The surface we are looking at belongs to a bacterial tRNA-specific adenosine deaminase. It is made of a strand edge, some neighbouring loops and one face of a helix, with aromatic side chains lying among polar groups. An 84-residue minibinder covers it with two helices.

Here is the target: MNDYIEYAIIEAKKALAIGEVPVGAIIVKENKIIAKSHNLKESLKDPTAHAEILAIKEACNTIHNWRLKGCKMYVTLEPCAMCASAIIQSRISELHIGTFDPVGGACGSVVNITNNSYLKNNLNIKWLYDDECSRIITNFFKNIR

And here is the starting binder: QETPEQVARRIERLAKDDTPEMRRARRELLELARTADPDLALRQLQNLLRHIASSDRAGDPEYNVEQVAKFIRVFREQAAYANQ

Nothing that follows has been tested at the bench; every structure and every outcome is a model's prediction.

Residues numbered up to 84 in this discussion are the binder's, and higher numbers are the target's. The binder's third helix runs past the target's Gly108–Val110 loop to Trp127 and Tyr129. Its fourth helix lies across Tyr129, Phe100 and Pro102 and meets the target helix bearing Asp131, Ser134 and Thr138. We compare each mutant with the best design so far, which I call the template.

We begin with Val74→Ile, and the predicted hold on the target is looser. Valine sits in the fourth helix against Phe100, Tyr129 and Ser134. Isoleucine keeps those neighbours and also reaches Asp131, so lost contacts don't explain the result. Perhaps the space is already full, and the extra carbon only crowds it. The template keeps valine.

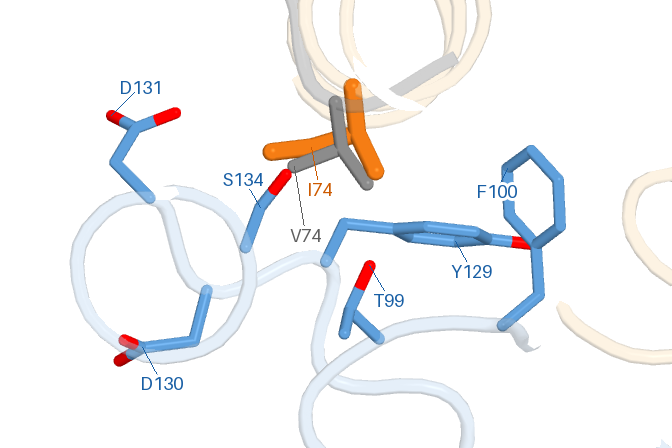
Val74→Ile near Phe100, Tyr129, Asp131 and Ser134, with the old side chain in gray, the new in orange and the target's residues in blue. Dashes in these pictures mark polar contacts in a single prediction; the text goes by what most predictions agree on, which may be fewer bonds.

Given Gln44→Val + Gln67→Leu + Lys70→Leu, predicted binding drops sharply. Gln44, in the third helix, lies on Phe100 and hydrogen-bonds to Ser109, while the other two only graze the region around Tyr129. The mutant has no reliable bound structure, so we cannot read new contacts. Valine's inability to make that hydrogen bond is one plausible cause.

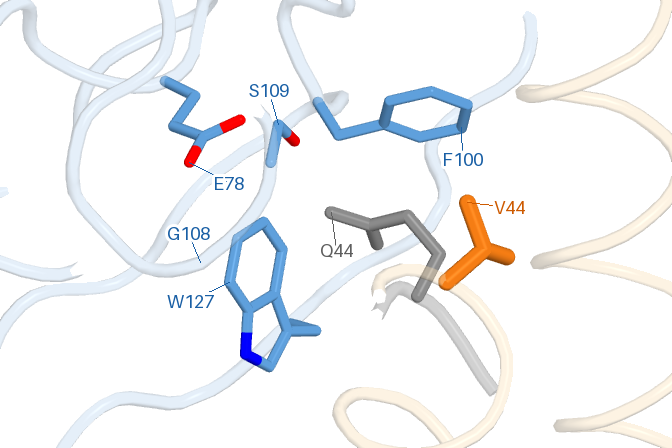
Gln44→Val, overlaid on the template's pose, near Phe100, Gly108, Ser109 and Trp127.

Against the template, Asn47→Ile + Phe71→Tyr is predicted to bind far worse. Asn47 rests on Trp127 and Phe71 on Tyr129. One mutation removes a polar amide, and the other adds a hydroxyl that would need room and a partner. The model cannot place this mutant with confidence, and the pair alone doesn't tell us which is responsible.

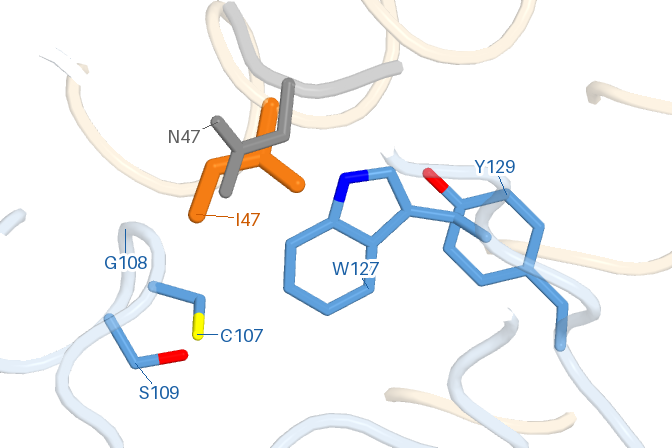
Asn47→Ile, overlaid on the template's pose, near Cys107, Trp127 and Tyr129.

Now take Asn47→Gln + Arg73→Ala + Phe75→Met. The modelled grip loosens. Gln47 stays on Trp127 and adds a hydrogen bond to it, and Met75 takes over the contact with Phe100. Alanine, however, cannot keep Arg73's salt bridge to Asp131, and nearby Gln78 trades Ser134 for Thr99. The missing charge pair is a reasonable suspect, though it isn't isolated.

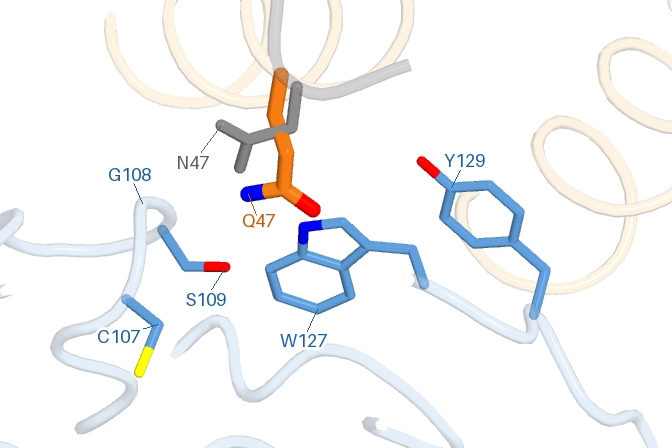
Asn47→Gln near Ser109, Trp127 and Tyr129.

With Gln67→Leu + Val74→Phe + Phe75→Trp, expected binding falls steeply. Gln67 is peripheral, but Val74 and Phe75 both press on Phe100, and both become larger. No dependable complex emerges. Two bulkier rings side by side may simply keep the fourth helix from seating.

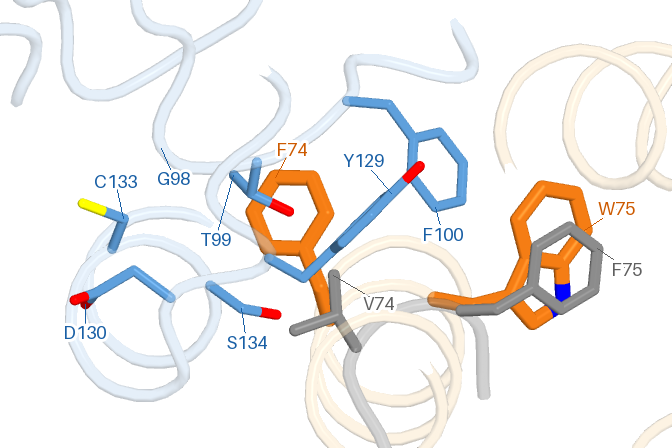
Val74→Phe + Phe75→Trp, overlaid on the template's pose, near Phe100, Tyr129 and Ser134.

Compared with the template, Phe71→Leu comes out as a much poorer binder in the model. This is a single mutation, so we can assign the effect. Phenylalanine lies against Tyr129, and with leucine the binder's placement becomes uncertain. Both are hydrophobic, which suggests that the ring's size and flat shape matter. It also makes Tyr71 a suspect in the earlier pair.

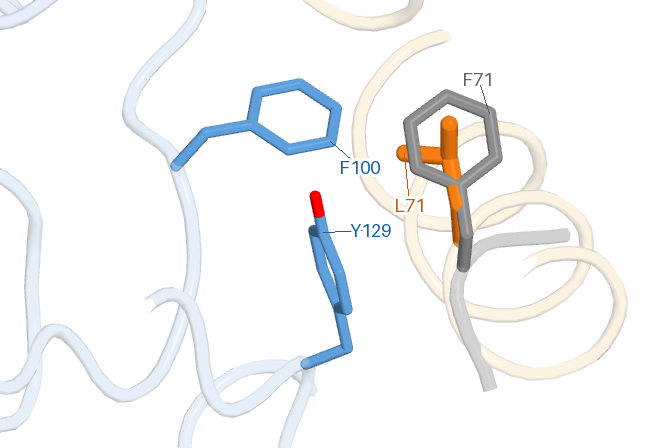
Phe71→Leu beside Phe100 and Tyr129.

The next change is His51→Phe + Val74→Leu, and its computed hold is much looser. His51, in the third helix, touches Trp127 and hydrogen-bonds to its backbone. Phenylalanine offers a ring without that bond, while leucine again enlarges position 74. Either could contribute, and there is no trustworthy structure to inspect.

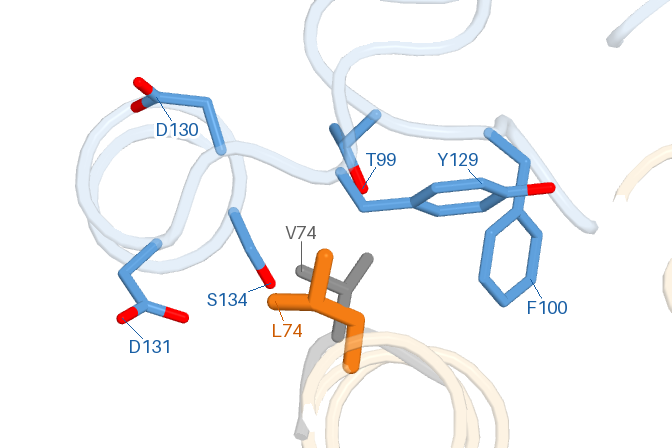
Val74→Leu among Phe100, Tyr129, Asp131 and Ser134.

Predicted binding, given Leu40→Trp + His51→Val + Phe75→Val, drops a long way. Leu40 covers Phe100 and Pro102, and tryptophan needs considerably more room. The valines remove the hydrogen-bonding group at 51 and the ring that meets Phe100 at 75. The model settles on no clear arrangement, so the causes remain entangled.

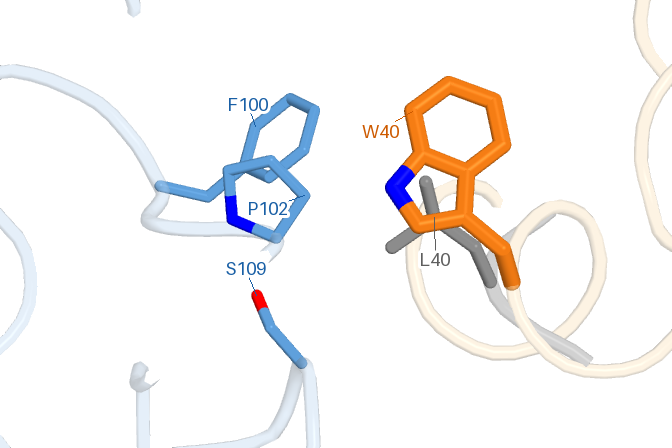
Leu40→Trp, overlaid on the template's pose, near Phe100, Pro102 and Ser109.

Set against the template, His51→Gln is predicted to bind better. Glutamine keeps both the contact with Trp127 and the bond to its backbone, and it also touches Lys126. Along the same helix, Arg43 gains a hydrogen bond to the backbone of Gly108, and Leu40 reaches Ser109. A flexible amide may meet the strand edge more comfortably than a rigid ring. This mutant becomes the template.

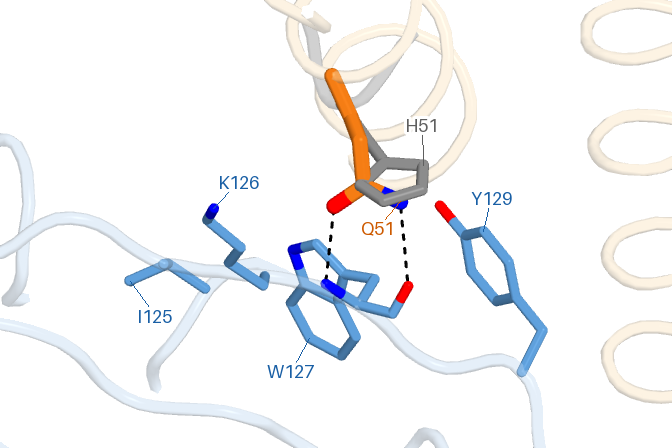
His51→Gln beside Ile125, Lys126, Trp127 and Tyr129.

We turn to Gln78→Pro, for which the modelled hold is weaker. Glutamine hydrogen-bonds to Ser134 and the backbone of Phe100. Proline still touches Phe100 and Pro102 but makes neither bond, and its neighbours Glu77 and Ala82 lose packing too. Its short reach and its tendency to distort helices could both be at work.

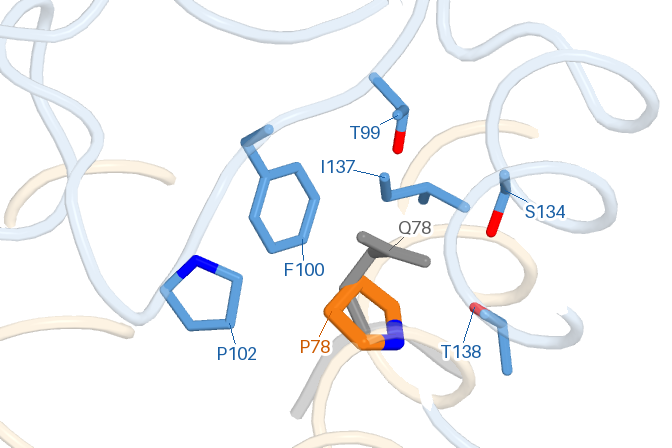
Gln78→Pro near Phe100, Pro102, Ser134 and Thr138.

Under Phe71→Val + Glu77→His + Ala82→Gln, computed binding falls heavily. We give up the ring on Tyr129, replace the glutamate that hydrogen-bonds to Ser134 and Thr138, and put a longer side chain against Pro102. The binder finds no convincing position. Given the leucine result, losing Phe71 might be enough, so we learn little about the other two.

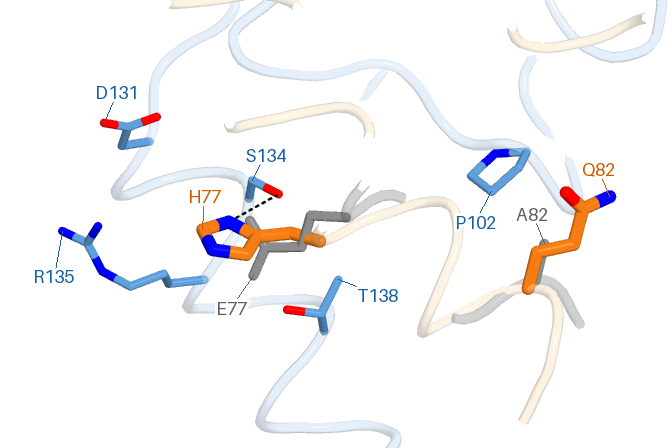
Glu77→His + Ala82→Gln near Pro102, Ser134, Arg135 and Thr138.

Relative to the template, Leu40→Val + Arg43→Glu + Phe75→Leu is expected to bind worse. Arg43 hydrogen-bonds to the backbone of Gly108, Ser109 and Val110, where its donor groups suit carbonyl oxygens. Glutamate cannot donate in that way and bonds to Asn112 and Asn115 instead. Val40 leaves Pro102 and only skims the loop, while Leu75 stays on Phe100. The new bonds apparently don't make up for the losses.

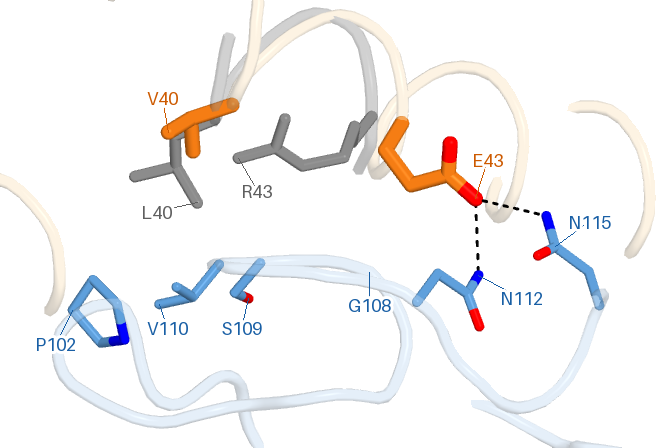
Arg43→Glu + Leu40→Val near Pro102, the Gly108–Val110 loop, Asn112 and Asn115.

Consider Leu48→Tyr + Gln51→Met + Val74→Ile. The predicted grip is far looser. Tyr48 stays on Tyr129, as leucine did, but Met51 loses the bond to the Trp127 backbone and shifts to Leu128. Ile74 retains only Tyr129, and Glu77 loses its bond to Thr138. Gln44 does gain bonds to Tyr129, but the overall pattern suggests a binder nudged out of place.

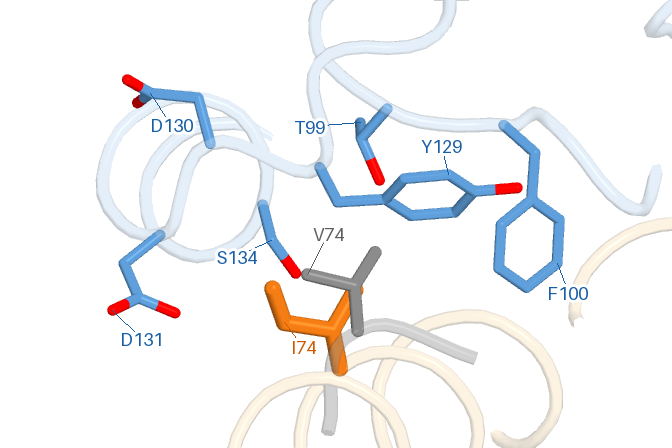
Val74→Ile near Phe100, Tyr129 and Ser134.

Given Gln51→Phe alone, modelled binding drops sharply. The ring touches Lys126 but loses Trp127, both the packing and the backbone hydrogen bond. Histidine and glutamine can make that bond, whereas phenylalanine, valine and methionine do not supply it. I infer that this position needs a polar partner for the strand edge.

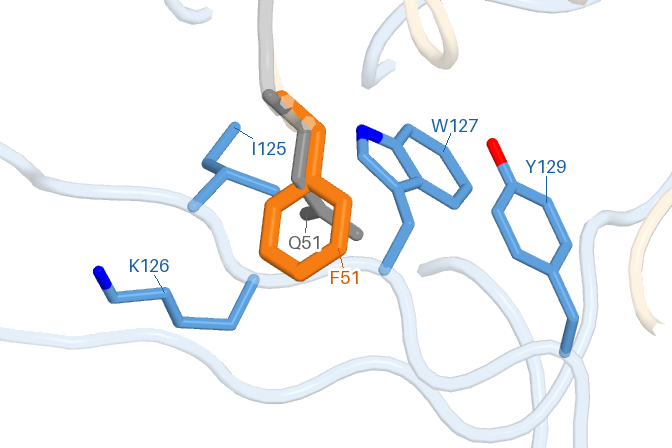
Gln51→Phe beside Lys126, Trp127 and Tyr129.

Versus the template, Leu40→Met + Asn47→Ile binds better in the prediction. Met40 keeps Pro102 and Ser109 and adds Phe100, which leucine no longer touches in this template. Ile47 gives up asparagine's bond to the Cys107 backbone but sets a hydrophobic side chain on Trp127. We can't divide the credit, although isoleucine is evidently acceptable here, which points further toward Tyr71 in the earlier pair. Both mutations go into the template.

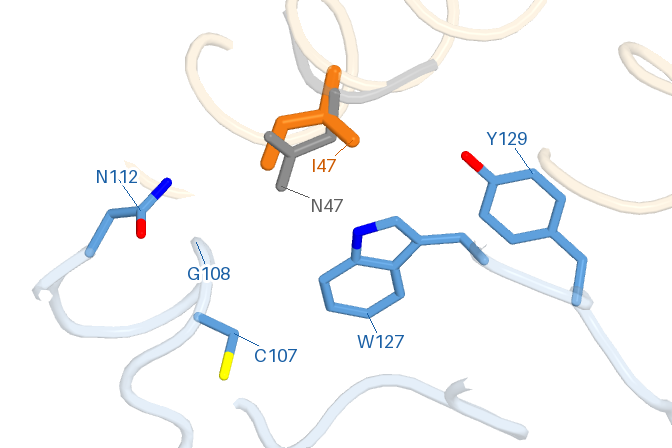
Asn47→Ile near Cys107, Gly108, Trp127 and Tyr129.

Then comes Met40→Leu + Gln78→Met + Ala80→Glu, and the predicted hold is neither tighter nor looser. Leu40 touches the same residues as methionine, and position 80 stays off the interface. Met78 gives up glutamine's hydrogen bonds but extends its packing to Thr99, Ile137 and Thr138, while Glu77 loses its bond to Ser134. Gains and losses may cancel. The template is unchanged.

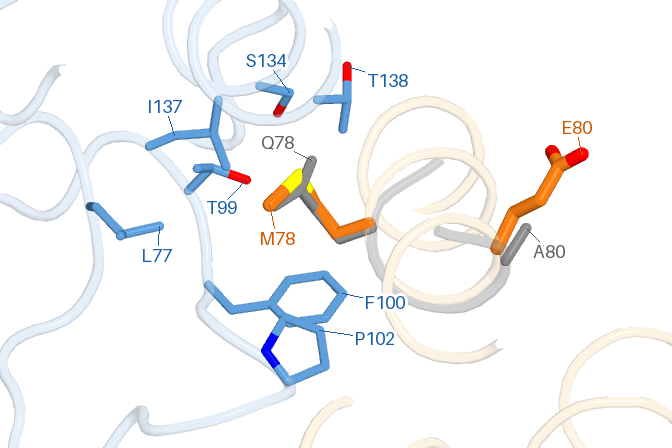
Gln78→Met + Ala80→Glu, with the target's Thr99, Phe100, Pro102, Ser134, Ile137 and Thr138.

With Arg43→Lys + Lys70→Gln + Gln84→Asn, expected binding declines. Lysine still bonds to the backbone of Ser109 and Val110 but loses Gly108, perhaps because an amine spans less than arginine's broad guanidinium group. Gln70 gains backbone bonds at Leu128 and Tyr129, while the shorter Asn84 loses the bond to Arg145. Leu48 also leaves Tyr129 and Phe71 leaves Phe100, so several losses could contribute.

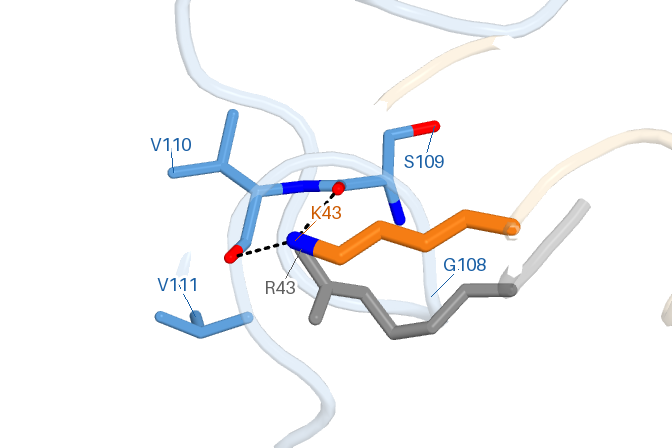
Arg43→Lys beside Gly108, Ser109, Val110 and Val111.

Measured against the template in the model, Ala41→Ile + Ile52→Leu + Gln78→Met binds better. Met78 again exchanges hydrogen bonds for wider packing, from Thr99 and Phe100 across to Ile137 and Thr138. Positions 41 and 52, in the third helix, make no lasting contact with the target before or after. They may help the binder's own packing, but the contacts don't show that, and methionine cannot take the credit alone. All three are kept.

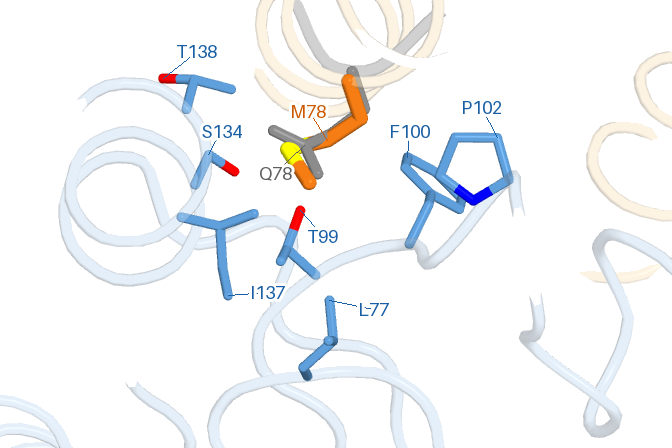
Gln78→Met among Thr99, Phe100, Pro102, Ser134, Ile137 and Thr138.

That mutant is the best design overall. It carries Leu40→Met + Ala41→Ile + Asn47→Ile + His51→Gln + Ile52→Leu + Gln78→Met, and it is predicted to bind far better than the start, with a confidently modelled interface.

Its sequence is: QETPEQVARRIERLAKDDTPEMRRARRELLELARTADPDMILRQLQILLRQLASSDRAGDPEYNVEQVAKFIRVFREMAAYANQ

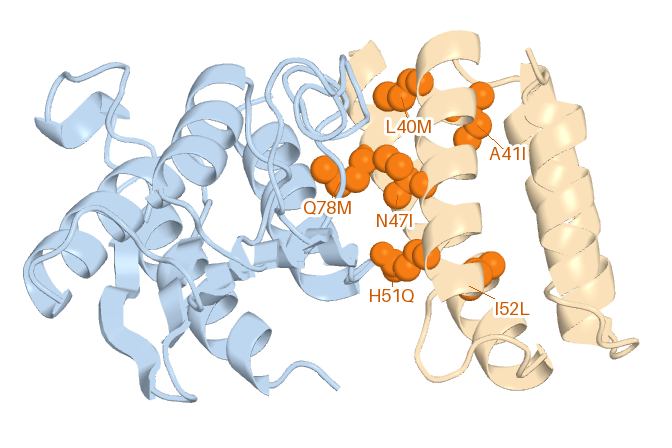
The final complex, with the target in pale blue, the binder in pale orange and the side chains that differ from the start as orange spheres.

So what does this target want? The predictions favor a closely fitted hydrophobic centre over its Phe100 and Tyr129, supplied by the binder's Phe71 and Val74 with Leu48 and Phe75 alongside. The clearest evidence, from single mutations, is for keeping the ring at 71 and the small valine at 74. Around that centre, the best design has methionine at 40 over Pro102, isoleucine at 47 on Trp127 and methionine at 78 reaching toward Ile137. Those arrived with other mutations, and leucine at 40 and glutamine at 78 also appear workable.

At the edges, the predictions favor polar side chains with specific partners. The best supported is Gln51, bonded to the backbone of Trp127. On the weaker evidence of combined mutations, they also favor keeping Arg43 on the Gly108–Val110 backbone, Gln44 on Ser109, Arg73 on Asp131 and Glu77 on Thr138. They count against a nonpolar residue at 51, a smaller one at 71, extra bulk at 74 and proline at 78.